A tyrosine on a helix, among small and hydrophobic neighbors, is the landmark of this site on the HicB-like antitoxin, a bacterial protein from a toxin-antitoxin system. The binder is an antibody Fv. Every structure and outcome here is a model's estimate, and none has been measured.

Target sequence: MREVIIYHGEDSYWIAECPSLPGCISQGKTKEEAIQNAKEAISCYIHALEEDHLSVPSERFDAMVVAV

Starting Fv: VH: QVQLVQSGAEVKKPGSSVKVSCKASGGFFSTNHRSWVRQAPGQGLEWMGGIFILLGQTNYAQKFQGRVTITADESSAYMELSSLRSEDTAVYYCATPDFARGIDSFAYWGQGTLVTVSS VL: DIQMTQSPSTLSASVGDRVTITCRASQNINNYLAWYQQKPGKAPNLLIYKASNLHTGVPSRFSGSGSGTEFTLTISSLQPDDLATYYCQQDDDLSTFGQGTKVEVK

Binder residues carry H: for the heavy chain or L: for the light chain, and target residues have no prefix. Numbering runs sequentially along each chain. Each variant is made from the incumbent, the best design so far, and compared with it.

At the start, H:F52 and H:F99 rest on the helix around Y45, and neighboring heavy-chain residues cover the P22–G23 loop and the strand at I25. The light chain meets H47, E51, D52 and H53, around the end of the helix.

What happens with H:L54Q/L:D92H, in CDR-H2 and CDR-L3? Predicted binding is essentially unchanged. Glutamine keeps the leucine's packing on P22, and its amide adds a hydrogen bond to the backbone of G23, so this loop seems to accept a polar partner. L:D92 only grazes H47 and E51, and the histidine grazes just E51, while L:D91 loses its packing there. The starting design remains the incumbent.

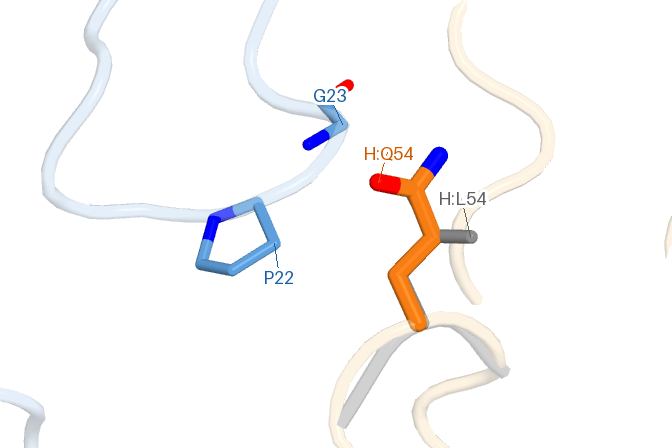
H:L54Q beside target P22 and G23, with the old side chain gray, the new one orange and the target's residues blue, as in all the close-ups. Here and below, any dashes link polar atoms that lie close in one sampled model; the description keeps to bonds found in a majority of the models.

How does H:F29N/L:D91Y, in CDR-H1 and CDR-L3, compare? It scores about level with the incumbent and is not kept. Tyrosine removes an acid that lies against E51, but L:D92 now sits close to that glutamate, so the repulsion may simply have moved. Asparagine gives up the phenylalanine's packing on I25. L:Y32 trades H47 for E51, and H:N59 stops packing on D52.

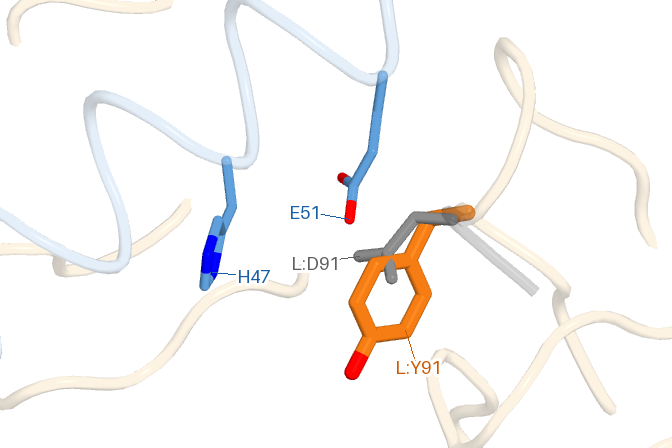
L:D91Y with target H47 and E51.

What does the model make of H:A100P/L:K50F, in CDR-H3 and CDR-L2? The pair is computed to be strongly unfavorable and is dropped. H:A100 lies lightly against I25, S26, N37 and A41, and L:K50 has no stable contact. The variant cannot be placed reliably on the target, so there are no new contacts to read. Proline might distort CDR-H3, but the phenylalanine cannot be cleared of blame.

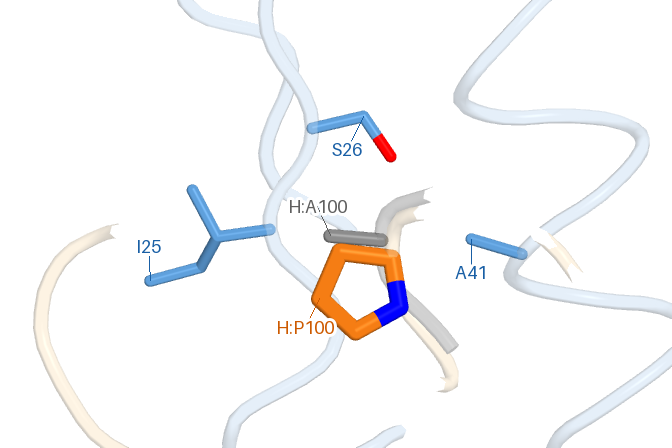
H:A100P with target I25, S26 and A41.

Where does H:N32P/H:A100G/H:G102E, spanning CDR-H1 and CDR-H3, land? It scores below the incumbent, which stays. Proline keeps the packing on G23 and Y45 but cannot donate the asparagine's hydrogen bond to the G23 backbone. Glycine at H:100 remains peripheral. H:G102 only skims E40 and C44, whereas the glutamate presses against E40, putting acid beside acid. Elsewhere H:S30 gains I25 and H:L55 loses L49. Either the missing bond or the added charge could be costly.

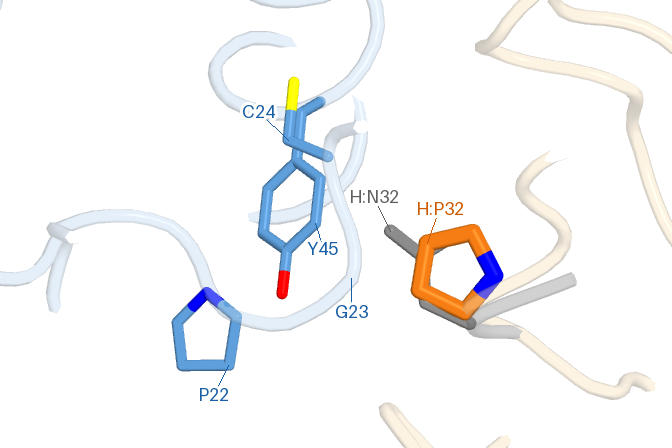
H:N32P with target P22, G23, C24 and Y45.

What follows from H:F52L/H:G102D/L:Y32W, in CDR-H2, CDR-H3 and CDR-L1? Predicted binding is sharply reduced, and the variant is set aside. In the incumbent, H:F52 spreads over Y45, A48, L49 and L54, and L:Y32 leans on H47. No dependable complex emerges for the variant. Leucine may cover that hydrophobic patch less well than a flat ring, and aspartate again brings an acid toward E40, but the changes cannot be separated.

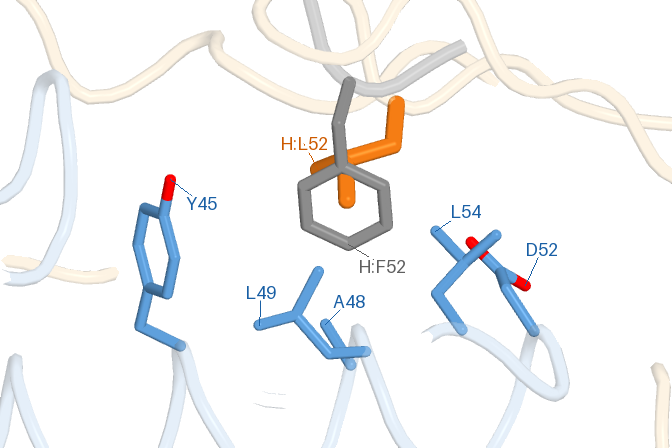
H:F52L with target Y45, A48, L49, D52 and L54.

How does H:L54V/H:D104T/L:D92Y, in CDR-H2, CDR-H3 and CDR-L3, fare? By the model it is about as likely to bind as the incumbent, which holds. Valine packs on G23 as well as P22, threonine settles against C44 and H47 where aspartate hardly reached, and H:F99 gains A41. The tyrosine merely brushes E51. Meanwhile H:F28 loses I15, and H:L55 loses L49 and P57, so gains and losses plausibly cancel.

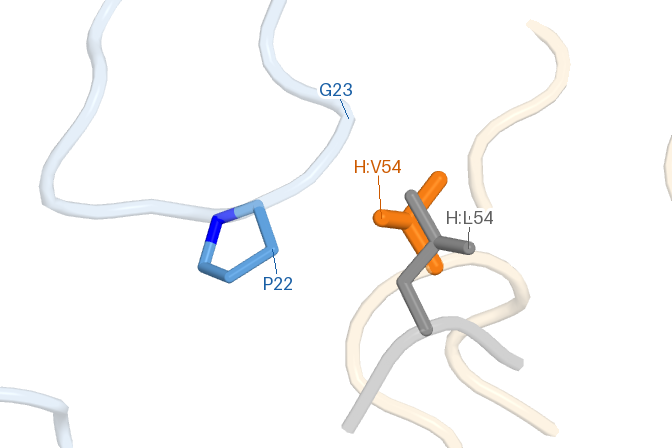
H:L54V with target P22 and G23.

What is the effect of H:F52M/H:F99I/H:G102Y, in CDR-H2 and CDR-H3? It scores far below the incumbent and is discarded. The model finds no convincing placement. Both rings on the helix are gone, including H:F99, which covers C44, Y45 and A48. Methionine and isoleucine are hydrophobic too, so shape may matter here, although a bulky tyrosine in place of glycine could also disrupt the loop.

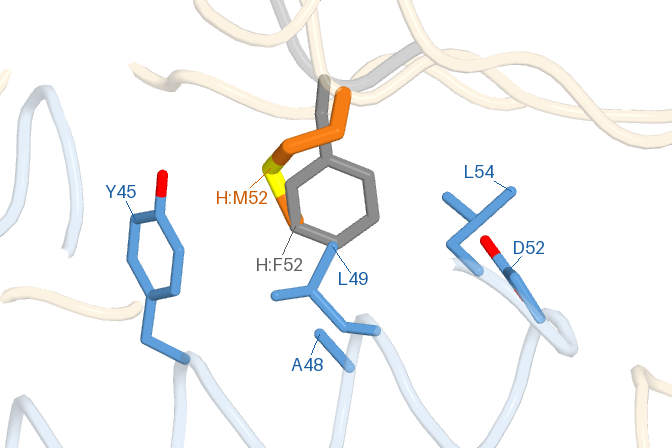
H:F52M with target Y45, A48, L49, D52 and L54.

And H:F52Q/H:L54H/L:D92N, in CDR-H2 and CDR-L3? This variant is much less likely to bind, by the model, and the incumbent stands. Again the binding position is too uncertain to give contacts. Since H:54 and L:92 have tolerated other replacements, suspicion falls on the polar glutamine facing the hydrophobic patch at A48 and L49. Every variant lacking H:F52 has fared this way, though always with other changes present.

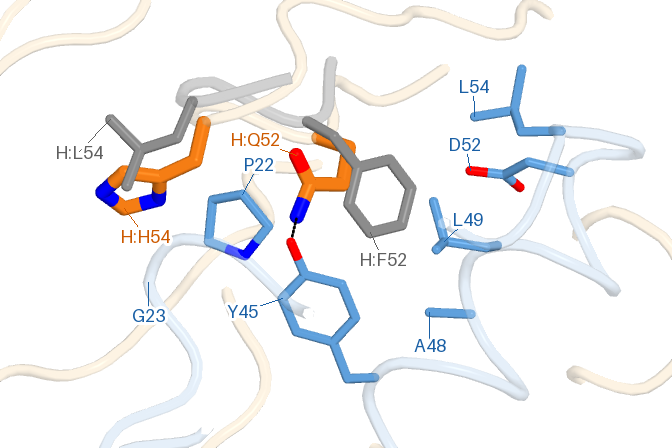
H:F52Q/H:L54H with target P22, G23, Y45, A48, L49, D52 and L54.

What comes of H:N32P/H:L54Q/L:D91I, in CDR-H1, CDR-H2 and CDR-L3? Predicted binding is improved, and all three changes enter the incumbent. Proline again gives up the hydrogen bond while staying on G23 and Y45, so that bond appears dispensable. Glutamine packs on P22 and G23. Isoleucine only brushes E51 and removes the like charge beside it. That relief is a plausible contributor, but L:D91Y also removed the acid without a net gain, and no single change can claim the credit.

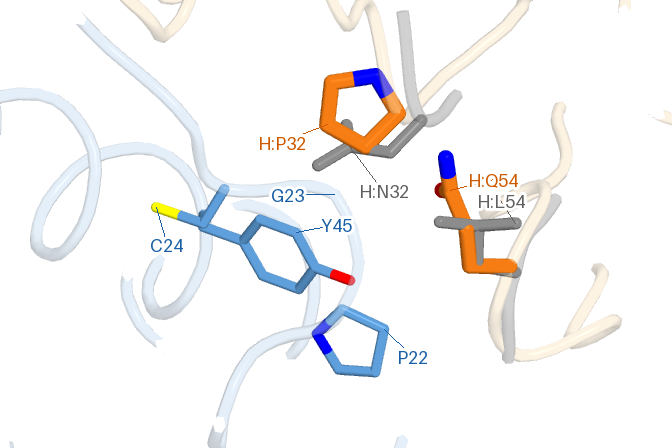
H:N32P/H:L54Q with target P22, G23, C24 and Y45.

How does H:I103S/L:I91V/L:D93G, in CDR-H3 and CDR-L3, turn out? It is computed to be unfavorable and is not adopted. H:103 and L:91 make only glancing contacts before and after, with C44 and around E51 respectively. Glycine, however, loses the hydrogen bond from L:D93 to H53, and the backbone bond between L:L94 and E51 disappears too. A more flexible CDR-L3 with fewer polar anchors is a reasonable explanation.

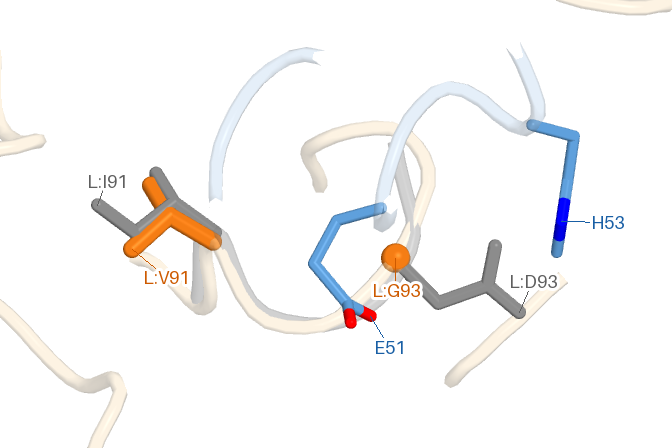
L:D93G/L:I91V with target E51 and H53.

What about H:F29L/L:D92H, in CDR-H1 and CDR-L3? It scores above the incumbent and replaces it. H:F29 has no lasting contact in the design it is compared with, whereas leucine packs on Q27. Histidine grazes E51 just as aspartate did, but without the negative charge. Either could help, although L:D92H brought no net gain when paired with H:L54Q earlier.

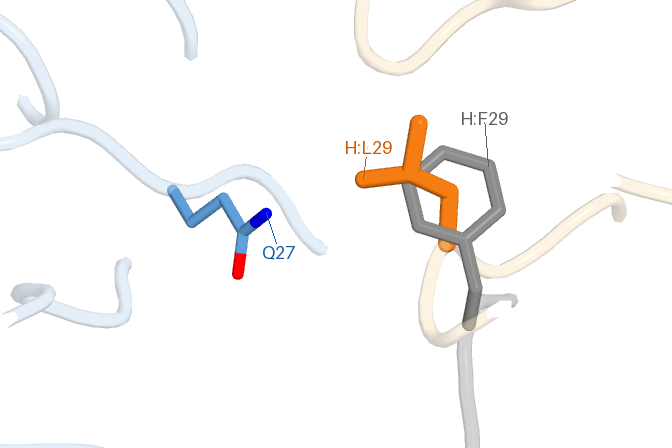
H:F29L with target Q27.

What does H:S30I/H:F99H, in CDR-H1 and CDR-H3, do? Predicted binding is greatly reduced, so neither change is kept. In the incumbent, H:S30 hydrogen-bonds to the G23 backbone and packs on G23 and I25, while isoleucine holds no steady contact. Histidine at H:99 keeps C44 but loses Y45 and A48, suggesting that a smaller, polar ring suits this surface poorly. H:A100 picks up S26, evidently too little to compensate.

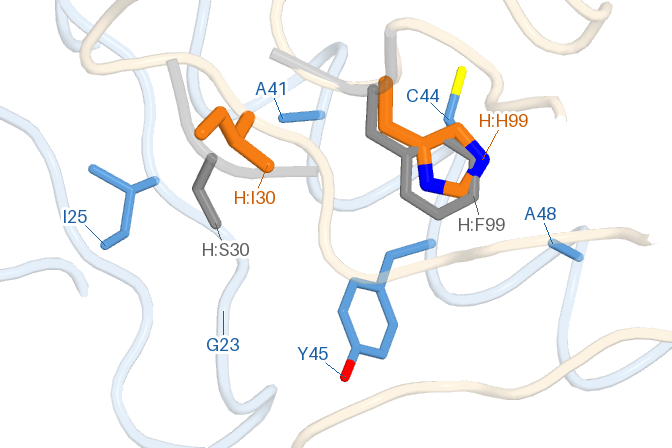
H:F99H/H:S30I with target G23, I25, A41, C44, Y45 and A48.

How does the model judge H:N59Q/H:G102E, in CDR-H2 and CDR-H3? The pair is computed to be highly unfavorable and is left behind. Glutamine preserves the asparagine's hydrogen bond to the D52 backbone and adds packing on D52 and L54, so its contacts show no obvious harm. The glutamate once more lies against E40, with their like charges close together. Repulsion is the likelier cause, consistent with the earlier variants carrying an acid at H:102.

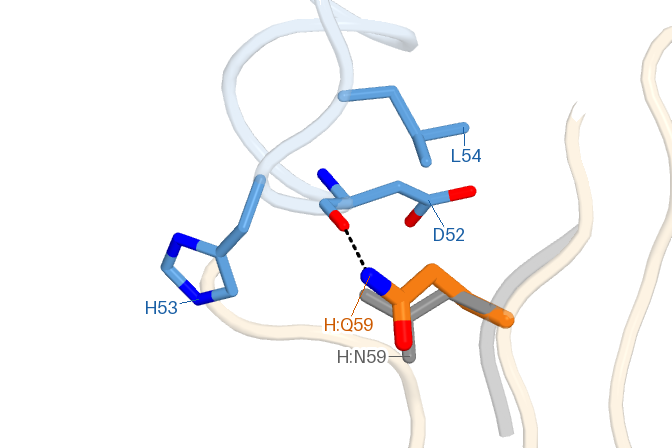
H:N59Q with target D52, H53 and L54.

Where does H:A100G/L:Y32W, in CDR-H3 and CDR-L1, leave things? Predicted binding is about the same, and the incumbent is retained. Glycine skims I25, S26, N37 and A41 as alanine does. Tryptophan packs on H47 and hydrogen-bonds to it, where tyrosine now hardly touches, yet the closer contact brings no net gain. Both changes appear tolerable, which points toward their companions in the earlier variants that scored lower.

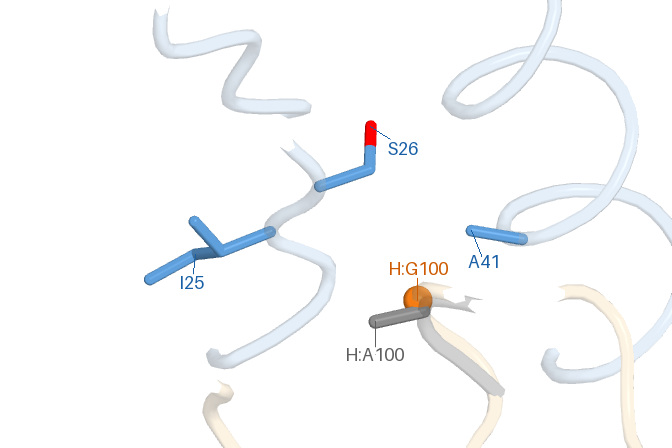
H:A100G with target I25, S26 and A41.

What results from H:H33K/H:R34I/L:Y32W, in CDR-H1 and CDR-L1? The variant is more likely to bind, by the model, and becomes the incumbent. H:H33 scarcely reaches D52, but the long, positively charged lysine forms salt bridges with E51 and D52. H:34 has no stable target contact in either form, and tryptophan packs on H47. Framework residue H:W47 gains D52 and H:F99 gains A41, while H:S30 loses its bond to G23. Charge pairing is the most natural explanation, though an indirect effect of H:R34I or help from the tryptophan remains possible.

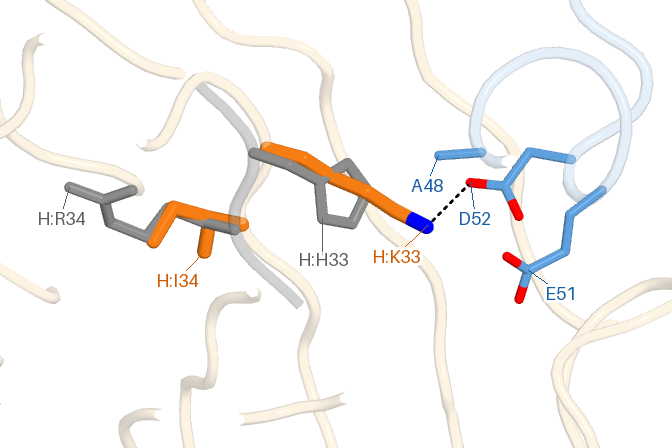
H:H33K/H:R34I with target A48, E51 and D52.

This design is the best overall. It carries H:F29L/H:N32P/H:H33K/H:R34I/H:L54Q/L:Y32W/L:D91I/L:D92H, scores far above the start and has a confidently predicted interface.

Final Fv: VH: QVQLVQSGAEVKKPGSSVKVSCKASGGFLSTPKISWVRQAPGQGLEWMGGIFIQLGQTNYAQKFQGRVTITADESSAYMELSSLRSEDTAVYYCATPDFARGIDSFAYWGQGTLVTVSS VL: DIQMTQSPSTLSASVGDRVTITCRASQNINNWLAWYQQKPGKAPNLLIYKASNLHTGVPSRFSGSGSGTEFTLTISSLQPDDLATYYCQQIHDLSTFGQGTKVEVK

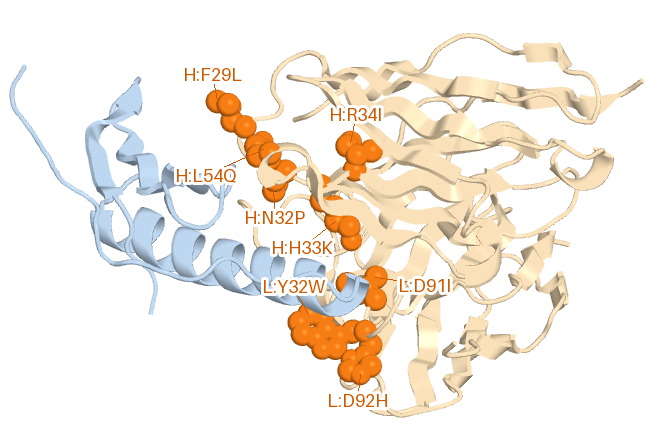
The whole final complex, with the target pale blue, the binder pale orange and the side chains that differ from the start as orange spheres.

For this target, the predictions favor a hydrophobic center with flat aromatic rings: H:F52 over Y45, A48, L49 and L54, and H:F99 over A41, C44, Y45 and A48. H:L55 extends that surface to P22 and P57, and H:P32 lies on G23 and Y45. The edge is more forgiving, with leucine, valine or glutamine tolerated at H:54 and tyrosine or tryptophan at L:32.

Around E51 and D52, the favored design presents lysine at H:33 and non-acidic residues at L:91 and L:92. It keeps the hydrogen bonds from H:N59 to the D52 backbone, from L:D93 to H53, and between the backbones of L:L94 and E51.

The predictions argue against replacing either central phenylalanine, and against giving up the glycine at H:102, especially for an acid facing E40. They also suggest caution with proline at H:100, isoleucine at H:30 and glycine at L:93. All these changes were tested in combination, so each lesson about a single position remains an inference.